Side-chain edits in a nanobody modelled against a Caminibacter pacificus methyltransferase family protein

Target sequence, possibly one domain of the full protein: MREFYEFIIPYLKGKTLLDIGCGSCRDVAFFTSLGFDVECVEPSIEFRKICSKKDSSIKIYNQKLPHIKLSKKYDVVTLIGVWMHLRKFYYVKAIENLKSLLKRKGVLILSFSTKKRDGFDSINTKNLKFLFLKNGFRLLKENISNDSLDRKIDWVTQVYILDKIT

Starting nanobody (VHH): QVKLQQSGGGLVQPGGSLRLSCAASESVSSFDVMGWYRQAPGNQRELVATIISGRYINYADSVKGRFTISRDNAKNTVYLQMNNLEPGDTAVYYCNLIVRRGFDSTDQYWGQGTQVTVSS

Predicted structure:
Amino acid sequence: MREFYEFIIPYLKGKTLLDIGCGSCRDVAFFTSLGFDVECVEPSIEFRKICSKKDSSIKIYNQKLPHIKLSKKYDVVTLIGVWMHLRKFYYVKAIENLKSLLKRKGVLILSFSTKKRDGFDSINTKNLKFLFLKNGFRLLKENISNDSLDRKIDWVTQVYILDKIT
Amino acid sequence: QVKLQQSGGGLVQPGGSLRLSCAASESVSSFDVMGWYRQAPGNQRELVATIISGRYINYADSVKGRFTISRDNAKNTVYLQMNNLEPGDTAVYYCNLIVRRGFDSTDQYWGQGTQVTVSS
Repeated sequence: MREFYEFIIPYLKGKTLLDIGCGSCRDVAFFTSLGFDVECVEPSIEFRKICSKKDSSIKIYNQKLPHIKLSKKYDVVTLIGVWMHLRKFYYVKAIENLKSLLKRKGVLILSFSTKKRDGFDSINTKNLKFLFLKNGFRLLKENISNDSLDRKIDWVTQVYILDKIT
Repeated sequence: QVKLQQSGGGLVQPGGSLRLSCAASESVSSFDVMGWYRQAPGNQRELVATIISGRYINYADSVKGRFTISRDNAKNTVYLQMNNLEPGDTAVYYCNLIVRRGFDSTDQYWGQGTQVTVSS
């Protein structure tokens, strides 16, 4: 995980960033340190309380994928530790929702665990990548890190750019 | 718990130079974010400069070309070289360290603050 920031920095361009599922505002200080105007989406009231204590000026929306409705589009959208909580039958709707939040040529950063979890679908990274490509995104970079104690692929980071879709 | 010890600062005339230093009490990975913020009285704390791995550097527009951030990872220290200082640079300067501990955990640390005063 420590290499995560170095891996994504080359793709963090522009002025505005939306961190979807920001939790306790885990990464907000990092994005702000790069000069971004950062906003959050976080449906948990407990996380929103913790986040507001850390940064009282941050705008936090009580919404969730795939039903986020904002009047603004962003240069960068991040989903760090979010996609593994989304059921497969919502994937297409979530991708369309993400497209509505991104500026043209906006960058999407997705990071998730592929570890099997009770009550959740495990993520097939090849199929997910194909679904994004079919829906107007182009893959810029992918990184796969292994769990050192368990020899499964544990964390995947994917960076997409939104190309025009017809 | 990481402690950030700042040094440098002081009073200088317009056009002068100062160098700020900030040492972390523990080893800092090259992937951790080190930086400088400043706060003038009555203002919000604002970003000045950040550096990650010695390669990714960001400056506030107001200091570009005048300030240089650098780090020495072997000493766990970040520096801010401030040249051609202006009265508008007068503020308390704070060292900042951001450490991502794991997927769910990021810690942020602040130095004690160092006064910089630019006055004729």

The site was a mostly helical surface near the target's N-terminus. One side carried Arg2, Tyr5, Glu6 and Ile9, and the other Arg26, Asp27, Ala29, Phe30, Ser33 and Leu34. Residues are numbered sequentially along each chain, without an antibody numbering scheme. All structures and binding effects were predicted by a model, and experiments might show otherwise. Each candidate carried one edit to the nanobody and was compared with the incumbent, the best design up to that point.

The first candidate changed arginine 101 to tyrosine in CDR3, where the arginine lay near the like charge of target Arg2. Predicted binding was reduced, and the model could not place the nanobody with confidence. Removing an apparent repulsion was therefore not enough, and the contacts did not explain the loss.

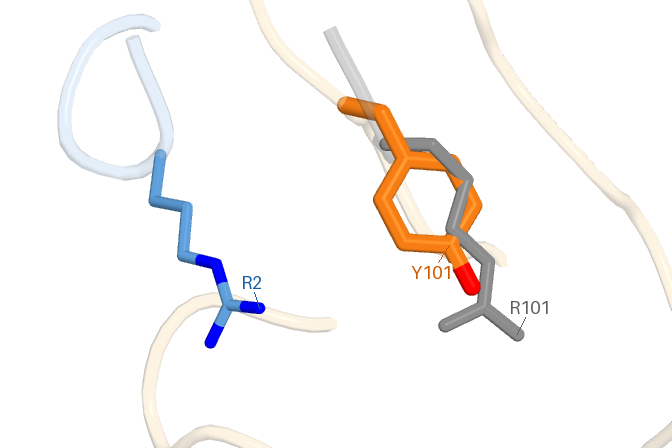
Arginine 101 to tyrosine near target Arg2, with the old side chain in gray, the new one in orange and target residues in blue. In every panel, a dashed line is a polar contact in that particular model; the text counts only contacts that most of the models share.

In CDR2, the next edit was serine 53 to proline, at a residue that only grazed target Glu6. The modelled interaction got weaker, and no reliable binding geometry emerged. Proline restricts the backbone and lacks an amide hydrogen, either of which may have disturbed the loop.

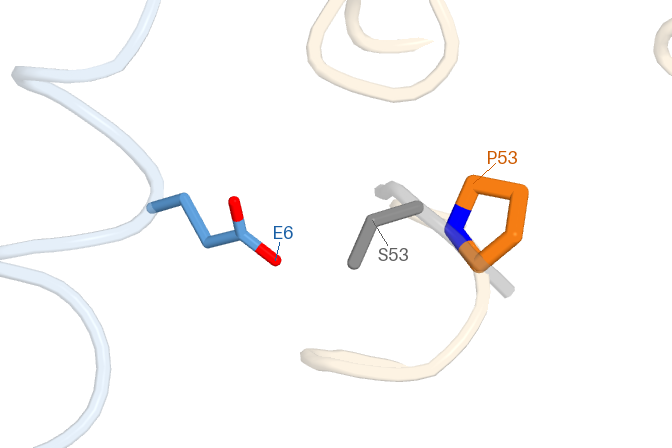
Serine 53 to proline, superimposed on the earlier pose, with target Glu6.

The neighbouring edit, isoleucine 52 to valine, shortened a side chain that rested against target Ile9 and Phe30. Predicted affinity increased, and this candidate became the incumbent. Val52 kept the contact with Ile9 but not with Phe30. In CDR3, Thr106 exchanged its hydrogen bond to the target Arg26 backbone for one to target Tyr5, while Arg100 lost its own bond to Tyr5. A smaller hydrophobic residue may have let the loops settle more easily, although the contacts gave no clear cause.

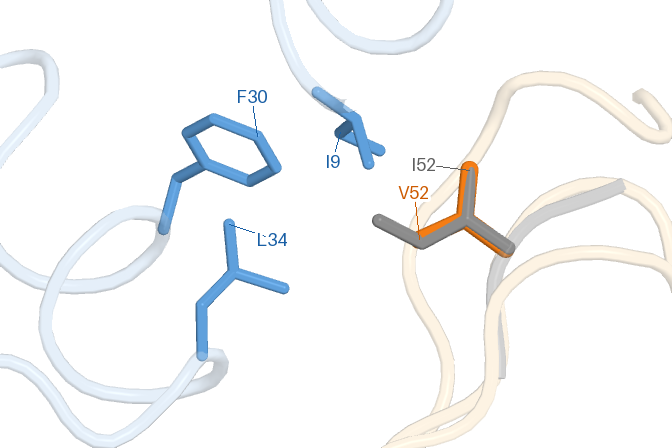
Isoleucine 52 to valine, with target Ile9, Phe30 and Leu34.

Phenylalanine 103 to arginine replaced a CDR3 ring that lay against target Met1, Gly81, Met84 and Trp155. Computed binding went down. The arginine still reached Trp155 and formed a hydrogen bond to target Ser145, but it gave up the other contacts, and nanobody Tyr56 left target Glu6. The new polar bond probably could not repay the loss of nonpolar packing.

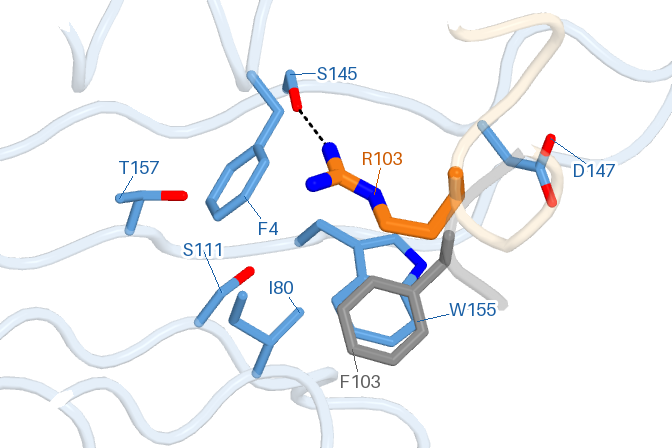
Phenylalanine 103 to arginine, with target residues including Phe4, Ile80, Ser145 and Trp155.

Another candidate changed arginine 55 to asparagine in CDR2. This arginine had formed a salt bridge with target Glu6 in the starting design, but made only marginal contact in the incumbent. Predicted binding was sharply reduced, leaving the pose uncertain. A long, positive side chain near Glu6 may have mattered more than that light contact suggested.

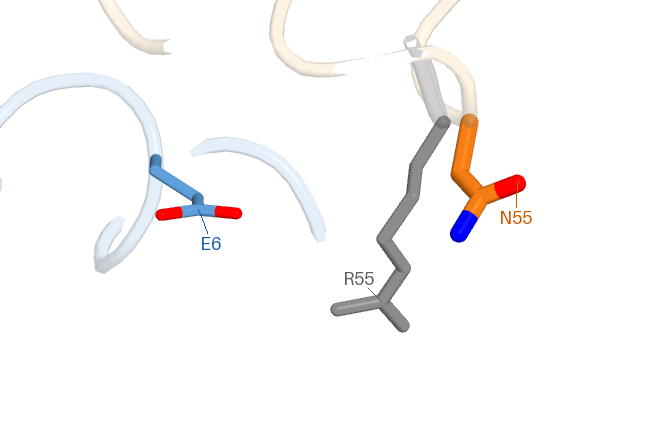
Arginine 55 to asparagine, superimposed on the earlier pose, with target Glu6.

Serine 105 to phenylalanine enlarged a CDR3 residue that just brushed target Arg26. Predicted binding was essentially unchanged, so the serine was retained. The phenylalanine made no more contact than the serine had, which suggested that this position offered little surface for a ring to cover.

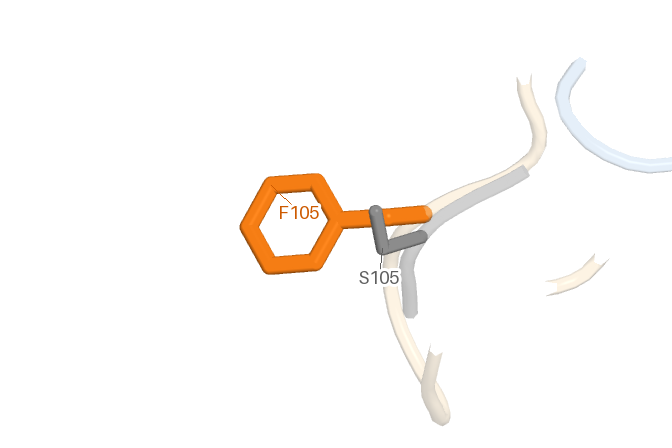
Serine 105 to phenylalanine, with no target residue close enough to be drawn.

Position 52 was revisited with valine 52 to threonine, at a side chain that sat against target Ile9. The modelled interaction got much weaker. Thr52 scarcely reached Ile9, and the nanobody also lost a salt bridge from Asp32 to target Arg2 and the packing of Tyr56 on target Glu6. Threonine has nearly the shape of valine, so the likely cause was a hydroxyl replacing a methyl group beside a hydrophobic surface.

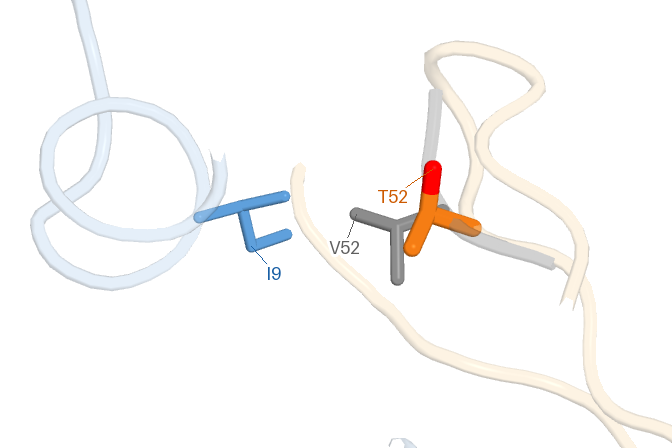
Valine 52 to threonine, with target Ile9.

In CDR3, isoleucine 98 to methionine altered the residue in contact with target Ala29. This candidate scored far below the incumbent in predicted binding and had no dependable pose. Both residues are hydrophobic, so shape probably mattered: compact, branched isoleucine may have fitted against the small alanine better than a longer, flexible chain.

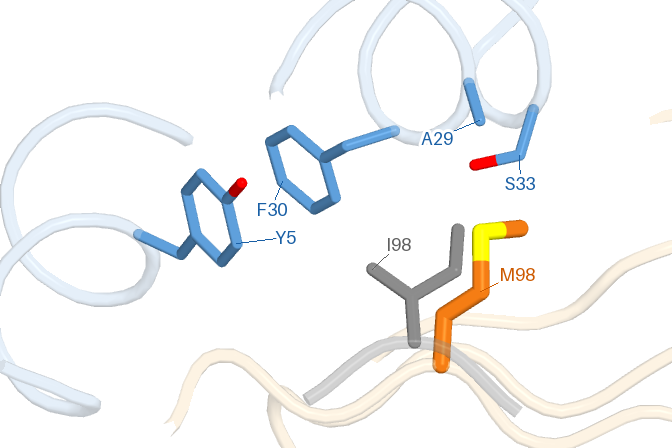
Isoleucine 98 to methionine, with target Tyr5, Ala29, Phe30 and Ser33.

Serine 53 to tyrosine was examined next. In the incumbent, the serine touched target Glu6 and formed a hydrogen bond with it. Predicted affinity increased greatly, and the edit was carried forward alongside Val52. The tyrosine packed against target Arg2, Tyr5, Glu6, Ile9 and Phe30, spanning both sides of the site. The pose shifted, so that nanobody Val52 met target Phe30 and Leu34 and nanobody Val33 met target Ser33, while Phe31 in CDR1 withdrew from target Arg2, Glu3 and Glu6. The large ring appeared to fill space that serine had left empty, outweighing the lost contacts.

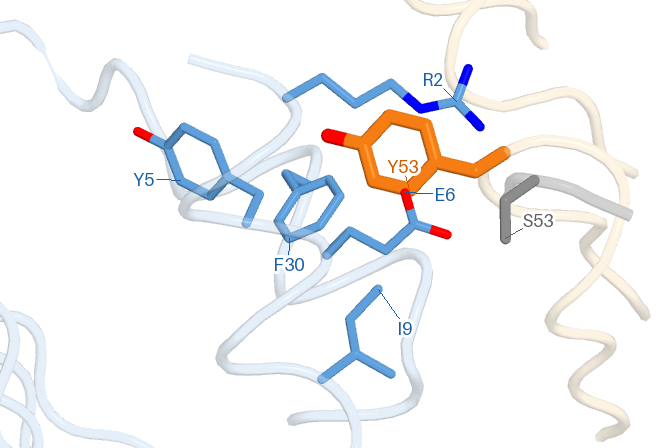
Serine 53 to tyrosine, with target Arg2, Tyr5, Glu6, Ile9 and Phe30.

Threonine 50 to tyrosine affected a CDR2 residue that lay against target Ser33 and donated a hydrogen bond to its backbone. Computed binding went down steeply. The nanobody adopted a different pose, in which the new tyrosine contacted target Ile50. The close approach to Ser33 probably left no room for an aromatic ring.

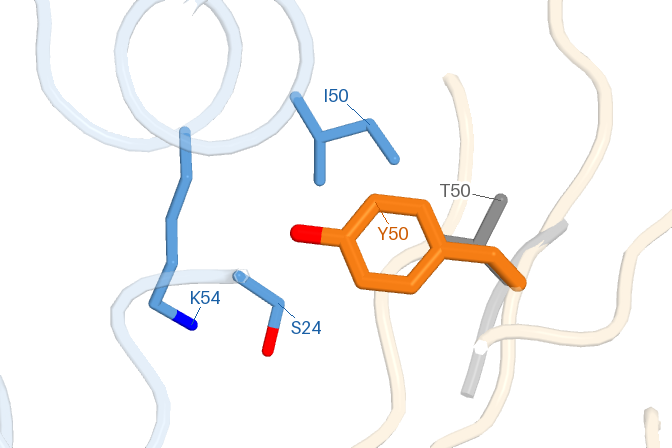
Threonine 50 to tyrosine, with the two designs superimposed and target Ser24, Ile50 and Lys54 shown.

A further candidate changed threonine 50 to serine, at the same contact with target Ser33. Predicted binding stayed about level, and the incumbent kept its threonine. Serine preserved both the packing and the backbone hydrogen bond, although nanobody Val33 lost its contact with Ser33 and Asn58 lost its bond to that residue. A small hydroxyl-bearing side chain seemed sufficient, with the methyl group contributing little.

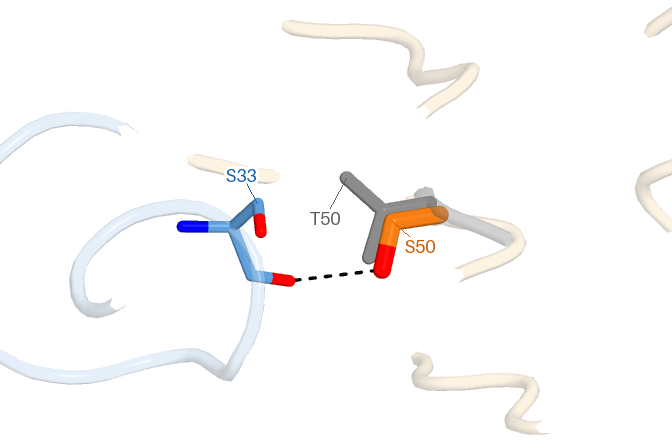
Threonine 50 to serine, with target Ser33.

Asparagine 58 to aspartate concerned the other CDR2 residue bonded to the target Ser33 backbone, one that also leaned on target Leu34. Predicted affinity decreased markedly. The nanobody bound in another orientation in the model, with Asp58 against target Lys54. Aspartate lacks the amide that lets asparagine donate a hydrogen bond, and its negative charge would be a poor partner for a backbone carbonyl.

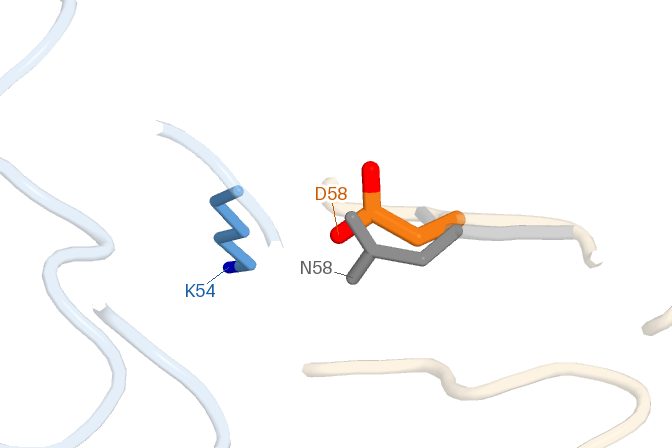
Asparagine 58 to aspartate, with the two designs superimposed and target Lys54 shown.

Threonine 50 to isoleucine again altered the residue that touched and hydrogen-bonded to target Ser33. The modelled interaction became far weaker, and the position of the nanobody was unresolved. Isoleucine keeps the branching of threonine but is larger and has no hydroxyl. Together with the serine and tyrosine results, this pointed to a need for a small hydrogen-bond donor.

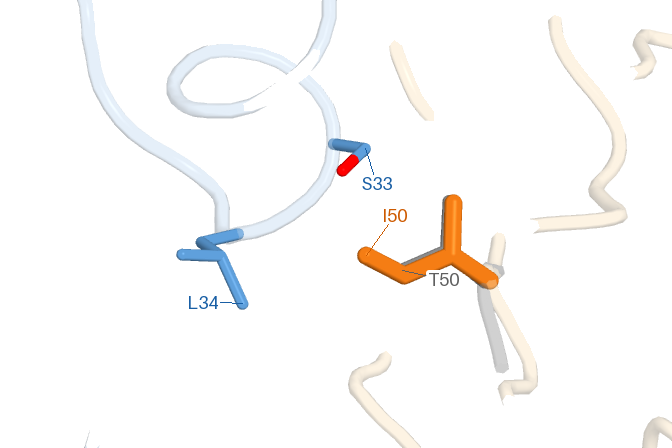
Threonine 50 to isoleucine, superimposed on the earlier pose, with target Ser33 and Leu34.

Tyrosine 53 to histidine exchanged the ring that lay across target Arg2, Tyr5, Glu6, Ile9 and Phe30. Computed binding fell a long way, and the model settled on no trustworthy arrangement. The smaller, more polar imidazole presumably could not cover the same surface, so an aromatic ring alone appeared insufficient.

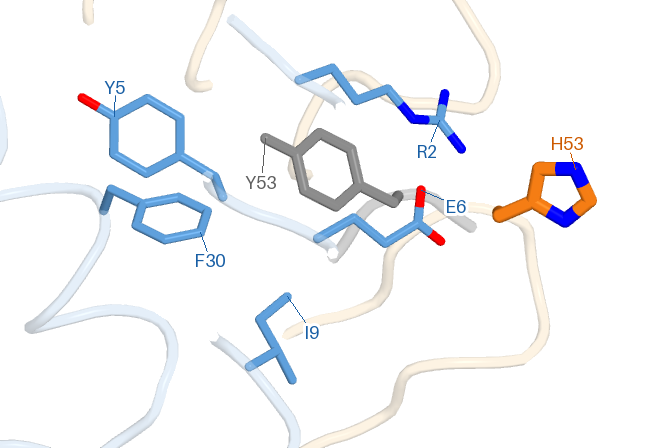
Tyrosine 53 to histidine, superimposed on the earlier pose, with target Arg2, Tyr5, Glu6, Ile9 and Phe30.

Tyrosine 53 to asparagine placed an amide amid the same group of target residues. Predicted binding was greatly reduced. Asn53 made only a hydrogen bond to target Glu6, much as serine had. The pose shifted, returning nanobody Phe31 to target Glu3 and Glu6, moving nanobody Val33 from target Ser33 to Phe30, and pulling Val52 away from target Phe30 and Leu34. This partial reversal supported the inference that the bulk of tyrosine held the more favorable pose.

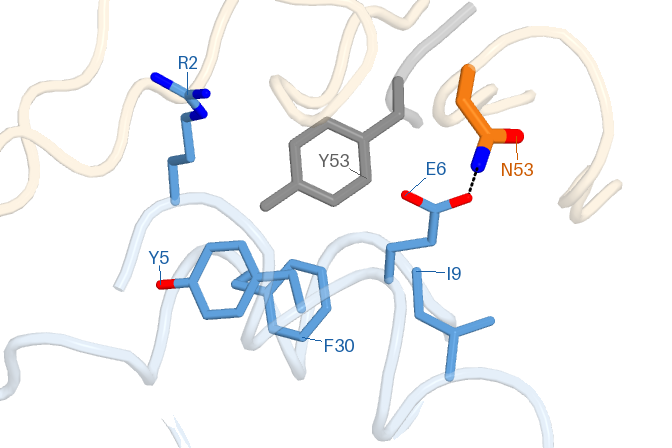
Tyrosine 53 to asparagine, with target Arg2, Tyr5, Glu6, Ile9 and Phe30.

Further along CDR2, tyrosine 56 to leucine replaced a ring resting on target Glu6 and Ile9. The candidate scored well below the incumbent in predicted affinity, with a large drop and no convincing pose. Leucine is hydrophobic, but it may have lacked the reach and flat face needed to cover both a charged and a nonpolar neighbour.

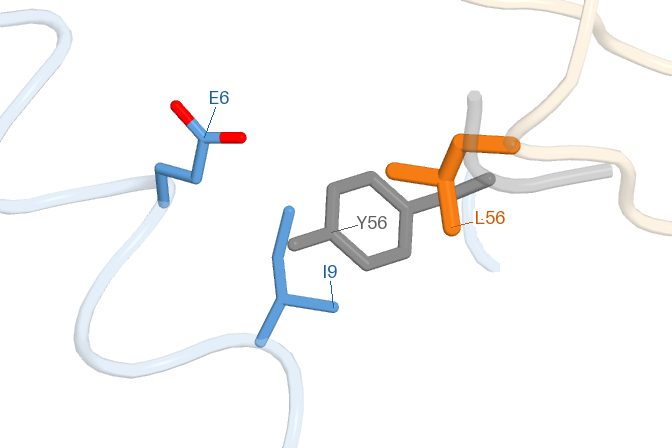
Tyrosine 56 to leucine, superimposed on the earlier pose, with target Glu6 and Ile9.

Threonine 106 to glutamate changed a CDR3 residue that, in this incumbent, was hydrogen-bonded to the target Arg26 backbone. The modelled interaction got substantially weaker. Glu106 only skimmed target Arg26, Asp27, Ala29 and Phe30, and formed no salt bridge with the arginine. Nanobody Phe103 lost its packing on Arg26, and both Val33 and Asn58 lost their links to target Ser33. The edit removed a hydrogen-bond donor and brought negative charge near Asp27, and either could have contributed.

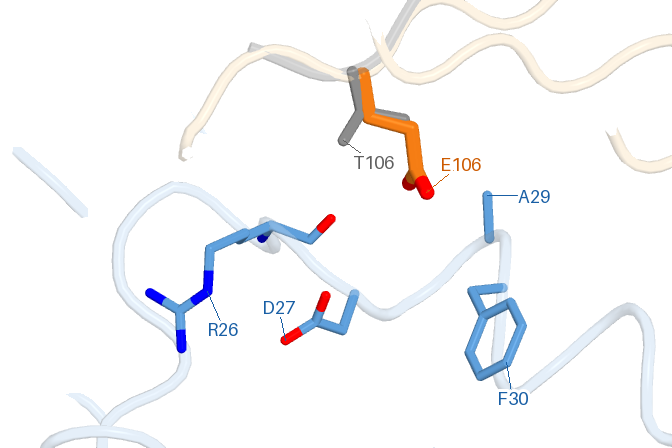
Threonine 106 to glutamate, with target Arg26, Asp27, Ala29 and Phe30.

Aspartate 104 to glycine removed a CDR3 side chain that lightly touched target Ser24 and Arg26. Predicted affinity decreased. Gly104 remained at the fringe of Arg26, but the adjacent Phe103 no longer packed against that arginine. Added backbone flexibility, or the loss of a negative charge near Arg26, may have loosened the loop.

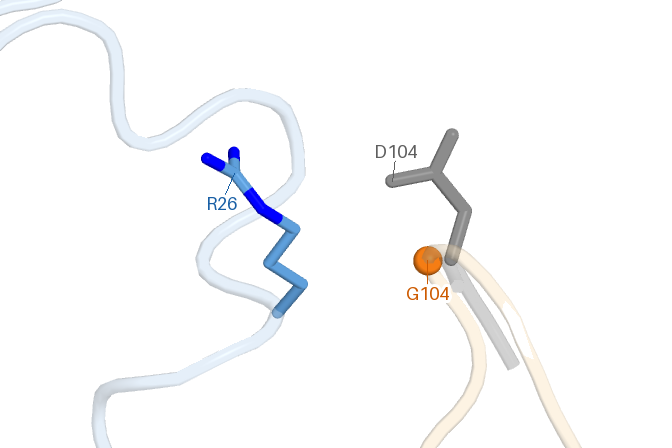
Aspartate 104 to glycine, with target Arg26.

The best design overall carried isoleucine 52 to valine and serine 53 to tyrosine. Its predicted binding was far stronger than that of the starting nanobody, and its interface was modelled with confidence.

Final nanobody: QVKLQQSGGGLVQPGGSLRLSCAASESVSSFDVMGWYRQAPGNQRELVATIVYGRYINYADSVKGRFTISRDNAKNTVYLQMNNLEPGDTAVYYCNLIVRRGFDSTDQYWGQGTQVTVSS

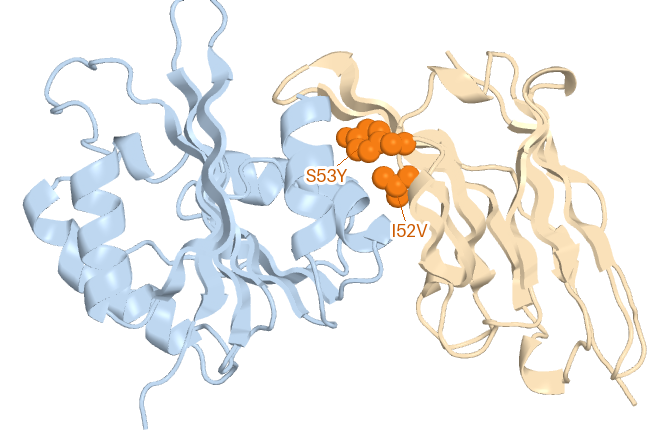
The final complex, with the target in pale blue, the nanobody in pale orange and the side chains that differ from the start as orange spheres.

For this target, the predictions favored an interface centred on CDR2. Nanobody position 53 was best served by tyrosine, spanning the surface from target Arg2 to Phe30, with a compact hydrophobic valine at 52. Arg55 and Tyr56 supplied a positive charge and a broad ring at target Glu6 and Ile9. The target Ser33 backbone called for small, neutral hydrogen-bond donors: threonine or serine at 50 and asparagine at 58. In CDR3, the model preferred branched Ile98 against target Ala29, aromatic Phe103 against Met1 and Arg26, and Thr106 bonded to the Arg26 backbone. Nanobody Arg100 and Asp61 formed salt bridges with target Asp27 and Lys15, respectively, but neither was tested by an edit.

The predictions argued against bulk at nanobody position 50, a hydroxyl at 52, proline or smaller polar residues at 53, and negative charge at 58 or 106. They also favored keeping Arg101 and Asp104, despite their unpromising contacts, while position 105 accepted a larger side chain without benefit.